# Substitutions in a minibinder against Parachela profilin

The binder covers a largely helical surface of Parachela profilin, formed by the target's N-terminal and C-terminal helices and nearby residues. Aromatic and aliphatic side chains cluster at one end of this surface, while amides and charged groups lie along its length. The starting design has 63 residues, arranged as a short loop and two helices.

Target sequence: MSWQDYVNNNLLGTGTCTGAAIAGHDGNIWAEGGDIAGRVTQAELTKISNAFNDPSGFQADGVRIGGDRYIYLTSDGTVMRIKKGAGGAIIVKTGQAIILATYNDTIQPGQCSVVVEKLGDYLKSVGY

Starting design: QPPPDEELHELFSRFMARIYKEYRKADREGSAKAIKRAEAFAEKIFKEFPKELKEELERRRNQ

Co-folded model of the target and the binder:
Amino acid sequence: MSWQDYVNNNLLGTGTCTGAAIAGHDGNIWAEGGDIAGRVTQAELTKISNAFNDPSGFQADGVRIGGDRYIYLTSDGTVMRIKKGAGGAIIVKTGQAIILATYNDTIQPGQCSVVVEKLGDYLKSVGY
Amino acid sequence: QPPPDEELHELFSRFMARIYKEYRKADREGSAKAIKRAEAFAEKIFKEFPKELKEELERRRNQ
């Protein structure tokens, strides 16, 4: 029962995400997998965590994940949506965690969004 | 930071598996109607899950 099991089974294993990471608000990576494993950084995740409070830097400069630039679309204080070509990423901030999942042009963005958001809702409900 | 325990993970995973099975079924059908039906099913399942999670947490508190 590890955070890697959440990444492997509940994110990547659904077929709706091509990469995933779960991290603390300080950007410390608890687990990662798929096309961003070994590439996404603590610095990138810390910026993402802070941007839920103030996305203006992301609106101006975009969002870096694994060095790749994504265009900032929206956030509502809990869910952030960003795009890279026909792919993108969905990011959810919980009480203790940041959940990041990427998708490519073969995946319906709404399906990725549901998976990430419901993992986030679950974690919030159980104290994370 | 330790994750939620195996029983909670298994409960969540069972609910999620029901949803993405429907997504895969809809993707195989390939129509907008099938996708909308899968989304409606997912919405119904997500109304059930918070209730079952709450009941499990209350059961644990009472043990």

All structures and binding outcomes described here are computed predictions rather than measurements.

## 1. L8M

L8M counts as a loss for predicted binding. Binder Leu8, in helix 1, rests against target Tyr122 and Val126, and its backbone hydrogen-bonds to that tyrosine. The variant cannot be placed reliably, which suggests that flexible methionine fits this hydrophobic patch less well.

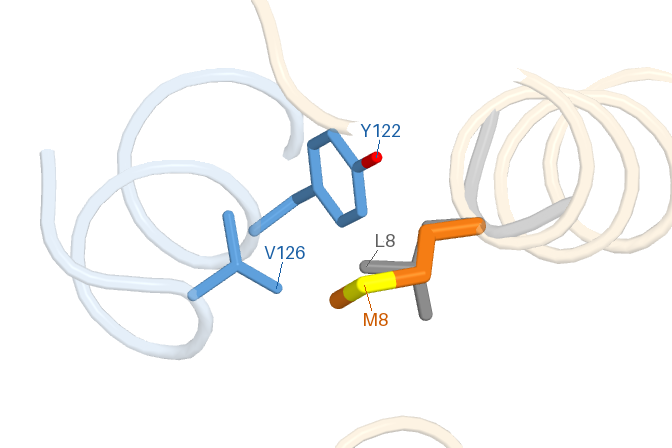
L8M beside target Tyr122 and Val126, with the old side chain gray, the new one orange and target residues blue. Throughout, dashed lines are the polar contacts of just the one model drawn; the text counts only contacts that most of the models share.

## 2. L8V, Y20S and R24N

Together, L8V, Y20S and R24N render the binder far less potent in the prediction. All three shorten interface side chains: binder Leu8 meets the hydrophobic patch, Tyr20 lies against target Thr14, and Arg24 hydrogen-bonds to target Gln111 and the Thr14 backbone. No dependable complex emerges, and the individual effects cannot be separated.

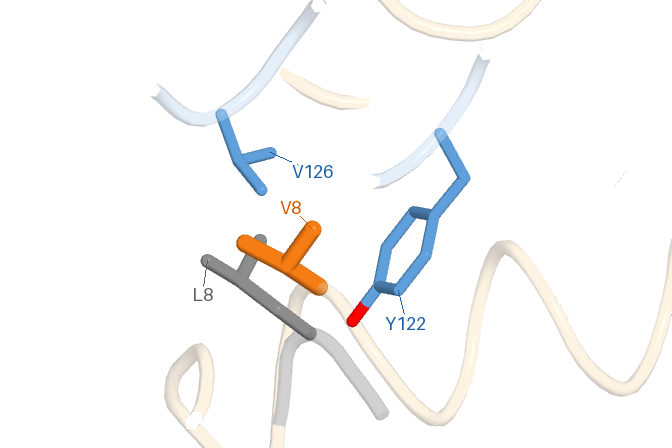
L8V beside target Tyr122 and Val126.

## 3. F12W

The F12W variant is predicted to bind far less strongly than the best design so far, still the starting sequence. Binder Phe12 nestles among target Asn10, Lys118, Leu119 and Tyr122, spanning both helices. The larger indole may overfill this space, although the variant's position is too uncertain to confirm that.

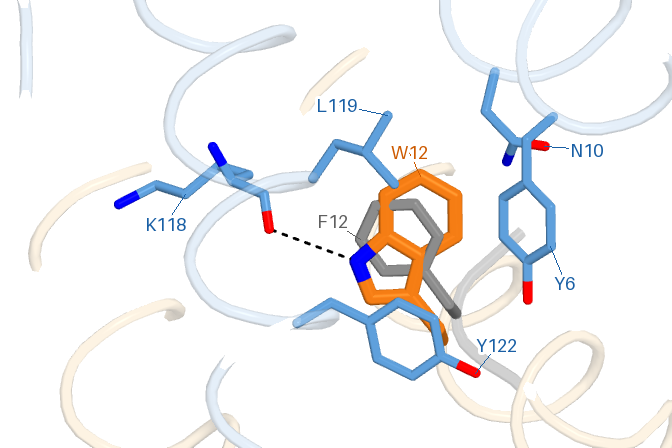
F12W among target Tyr6, Asn10, Lys118, Leu119 and Tyr122.

## 4. I35Q

I35Q is a large win for predicted binding and is carried forward. Binder Ile35, in helix 2, only grazes target Gln108. Glutamine packs against that residue and adds a hydrogen bond to target Gln111, while binder Arg24 gains contact with target Gly15. An amide probably suits this polar region because it offers hydrogen bonding that a hydrocarbon cannot.

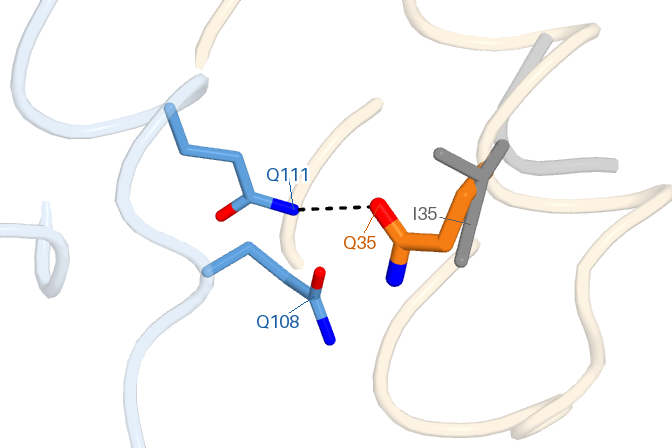
I35Q beside target Gln108 and Gln111.

## 5. L8Q

L8Q leaves the binder far less potent in the model than the I35Q design. It puts a polar group where leucine meets target Tyr122 and Val126, and no reliable binding arrangement results. Since methionine also loses ground, the site appears to favor leucine's shape as well as its hydrophobicity.

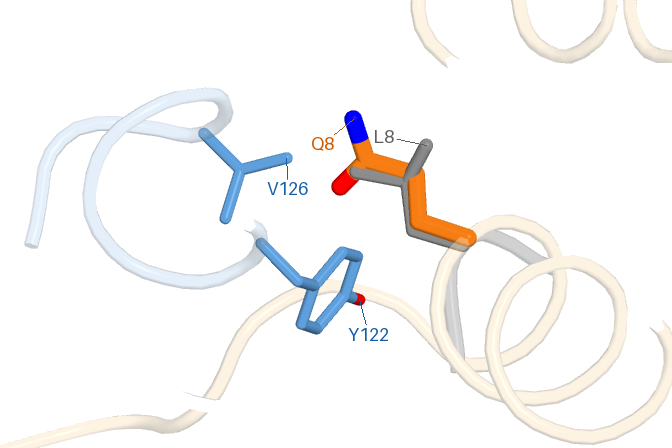
L8Q beside target Tyr122 and Val126.

## 6. F46M

The F46M variant is expected to bind about as strongly as the best design so far, and is not adopted. Both side chains reach from helix 2 to target Val114 and Lys118. Nonpolar bulk apparently suffices here, with or without a ring.

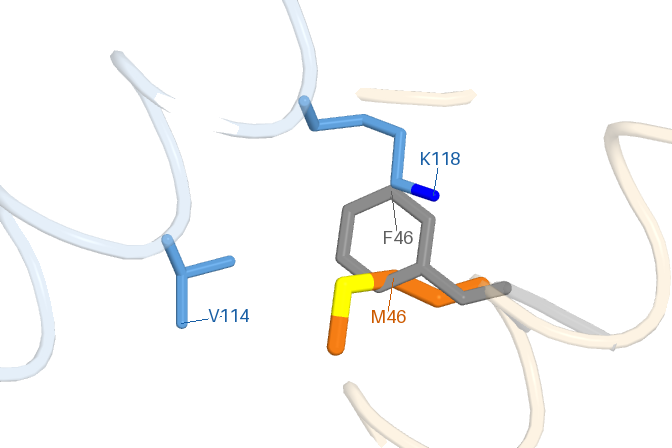
F46M beside target Val114 and Lys118.

## 7. S13D

S13D amounts to a heavy loss for predicted binding and is discarded. Serine and aspartate both hydrogen-bond to target Asn10, so that contact does not explain the result. Among other shifts, binder His9 trades packing against target Asp5 for packing against Asn10. The cost may come from partly burying a negative charge.

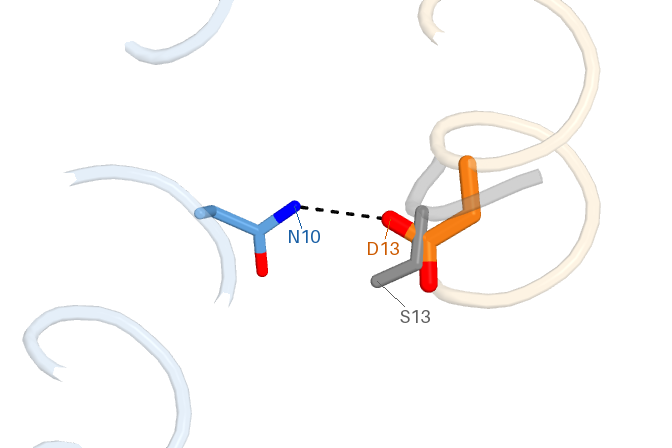
S13D beside target Asn10.

## 8. L57Q

L57Q sharply reduces the binder's computed potency and is not kept. Binder Leu57 only brushes target Ser125, and glutamine makes no lasting target contact. Elsewhere, binder Arg24 loses its hydrogen bonds to target Thr14 and Gln111 and its contact with Gly15. These indirect effects suggest that leucine helps hold the binder's helices in position.

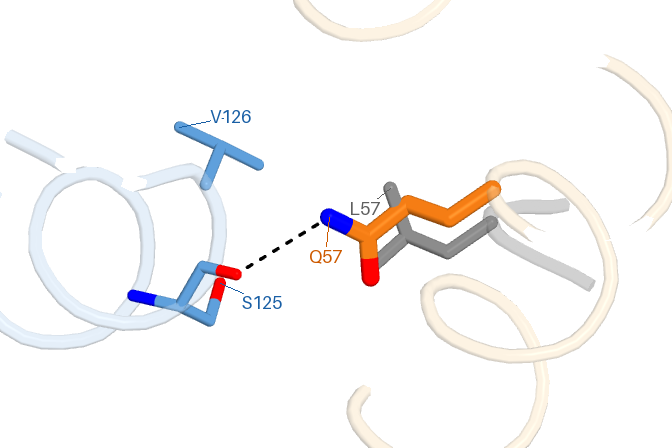
L57Q near target Ser125 and Val126.

## 9. H9F

In the model, the H9F variant binds more strongly than the best design so far, so H9F is retained alongside I35Q. Binder His9 contacts target Met1, Asp5 and Tyr6, and hydrogen-bonds to target Asn10 and, through its backbone, Tyr122. Phenylalanine gives up both bonds but extends the packing to target Asn9, and binder Tyr23 gains contact with target Thr16. A nonpolar ring plausibly covers this surface well enough to outweigh the lost bonds.

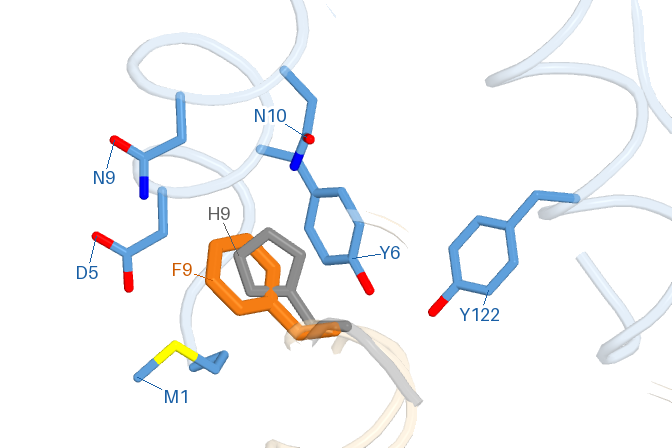
H9F among target Met1, Asp5, Tyr6, Asn9, Asn10 and Tyr122.

## 10. P4L, F12M and M16K

The combination of P4L, F12M and M16K is a major setback for predicted binding. Binder Pro4, in the loop, sits among target Trp3, Tyr6, Tyr122, Leu123, Val126 and Tyr128. Binder Phe12 bridges the target helices, and Met16 touches target Val115. The variant has no trustworthy placement; a looser loop, a missing aromatic ring and a charge beside valine could each contribute.

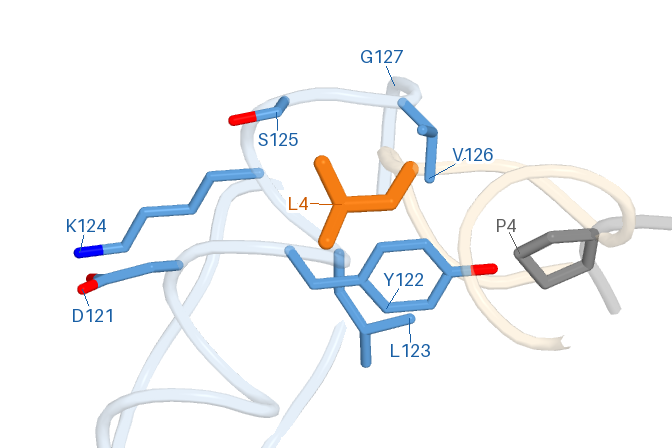
P4L, with the variant laid onto the earlier design's pose, near target Tyr122, Leu123 and Val126.

## 11. F9H, F12M and M16Q

F9H, F12M and M16Q together render the binder far less potent in the prediction. They undo the favorable H9F, remove the ring that meets target Leu119 and Tyr122, and put an amide at the position facing target Val115. The new contacts cannot be assigned with confidence, but depletion of helix 1's hydrophobic face is a likely cause.

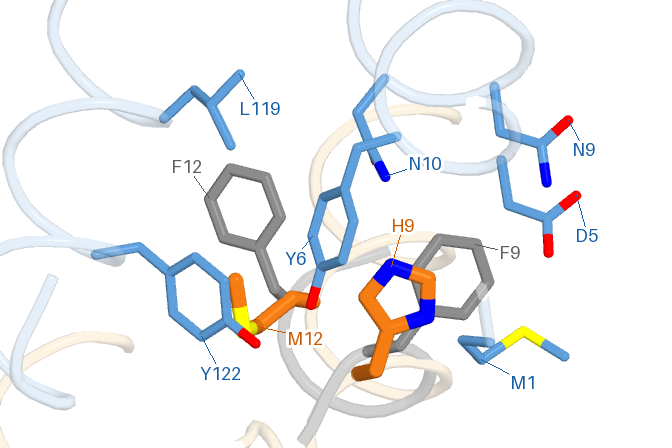
F12M and F9H, with the variant laid onto the earlier design's pose, near target Tyr6, Asn10, Leu119 and Tyr122.

## 12. P3L, E6W and Y23V

The variant carrying P3L, E6W and Y23V is expected to bind far more weakly than the best design so far. Binder Pro3 lies against target Ser2, Trp3 and Tyr6, binder Glu6 against target Met1, and binder Tyr23 against target Thr16, Gln111 and Val114. Both ends of the interface change at once and the modeled complex is unreliable, so no single substitution can be blamed.

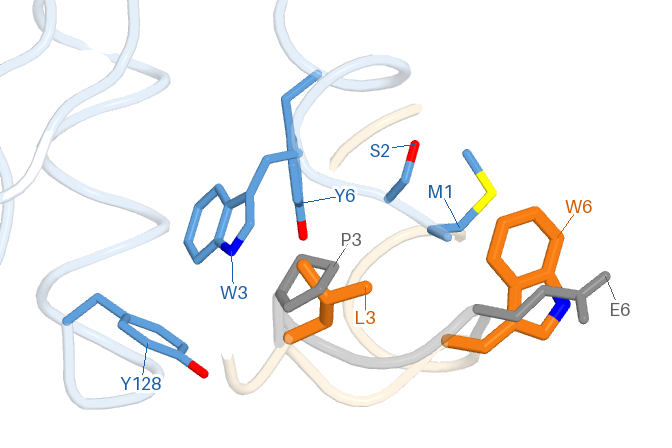
P3L and E6W near target Met1, Ser2, Trp3, Tyr6 and Tyr128.

## 13. D27N, E48K and P50K

D27N, E48K and P50K are jointly a win for predicted binding, and all three join I35Q and H9F. Binder Asn27 preserves the hydrogen bond to target Gln111, while position 48 has no persistent target contact before or after. Unlike proline, binder Lys50 reaches the target, forming a salt bridge with its Asp121, which binder Phe46 now also touches. Contacts with target Gly15, Thr16 and Val115 lapse. The charge pair is a plausible source of the gain, but its effect is not isolated.

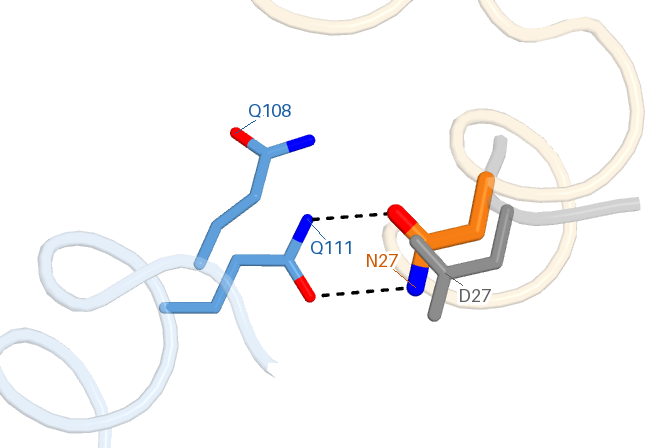
D27N beside target Gln108 and Gln111.

## 14. P3K, F9W and L57I

P3K, F9W and L57I lower the binder's modeled potency and are not kept. Binder Lys3 retains proline's contact with target Trp3 but not Ser2 or Tyr6, and binder Gln1 loses its hydrogen bonds to target Trp3 and Gln96. Binder Trp9 gains hydrogen bonds like those of histidine but leaves target Asp5 and Asn9. Binder Leu57, which now rests on target Val126, becomes an isoleucine that merely skims target Ser125. Any of these changes could contribute.

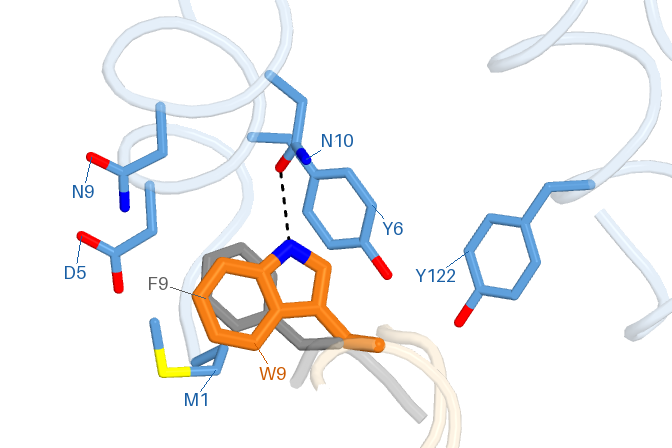
F9W among target Met1, Asp5, Tyr6, Asn9, Asn10 and Tyr122.

## 15. M16Q, R24M and K50L

The variant with M16Q, R24M and K50L is predicted to bind less strongly than the best design so far. Binder position 16 exchanges packing against target Lys118 for hydrogen bonds to target Asn10, and position 24 loses a marginal contact with target Thr14. Binder Leu50 cannot form the salt bridge to target Asp121. The outcome is consistent with a useful charge pair, though the other substitutions may also matter.

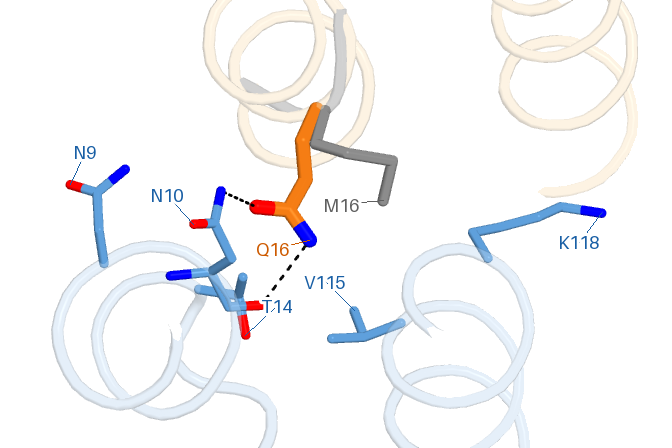
M16Q near target Asn9, Asn10, Thr14, Val115 and Lys118.

## 16. E43N

E43N is neutral for predicted binding and is not adopted. Binder Glu43, in helix 2, forms a salt bridge with target Lys118, which asparagine scarcely reaches. This pair seems to add little, perhaps because water competes for both charges.

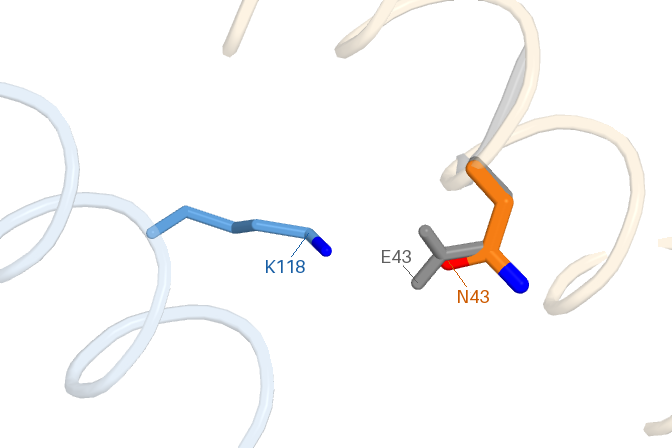
E43N beside target Lys118.

## The resulting design and the target's preferences

The best design overall is variant 13, carrying H9F, D27N, I35Q, E48K and P50K. It is predicted to bind far better than the starting design, and its interface is modeled with confidence.

Final design: QPPPDEELFELFSRFMARIYKEYRKANREGSAKAQKRAEAFAEKIFKKFKKELKEELERRRNQ

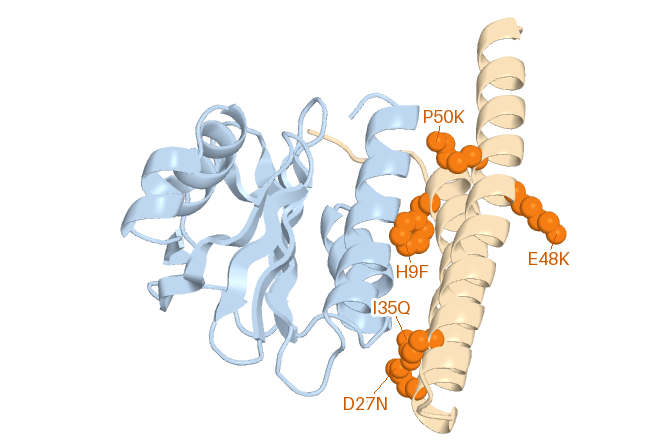
The final complex, with the target pale blue, the binder pale orange and side chains that differ from the start shown as orange spheres.

The predictions favor closely fitted nonpolar side chains along binder helix 1: leucine at 8 against target Tyr122 and Val126, phenylalanine at 9 over the target's N-terminal helix, and phenylalanine at 12 between the target helices. Binder Pro3 and Pro4 cover the neighboring aromatic cluster, although they are replaced only in combined variants. In helix 2, position 46 accepts phenylalanine or methionine, and position 57 favors leucine.

Around this core, the predictions favor polar partners: serine at binder position 13 near target Asn10, glutamine at 35 facing target Gln111 and, less certainly, lysine at 50 opposite target Asp121. The salt bridge from binder position 43 appears dispensable. The changes they most strongly disfavor on their own are glutamine at binder position 8 or 57, tryptophan at 12 and aspartate at 13.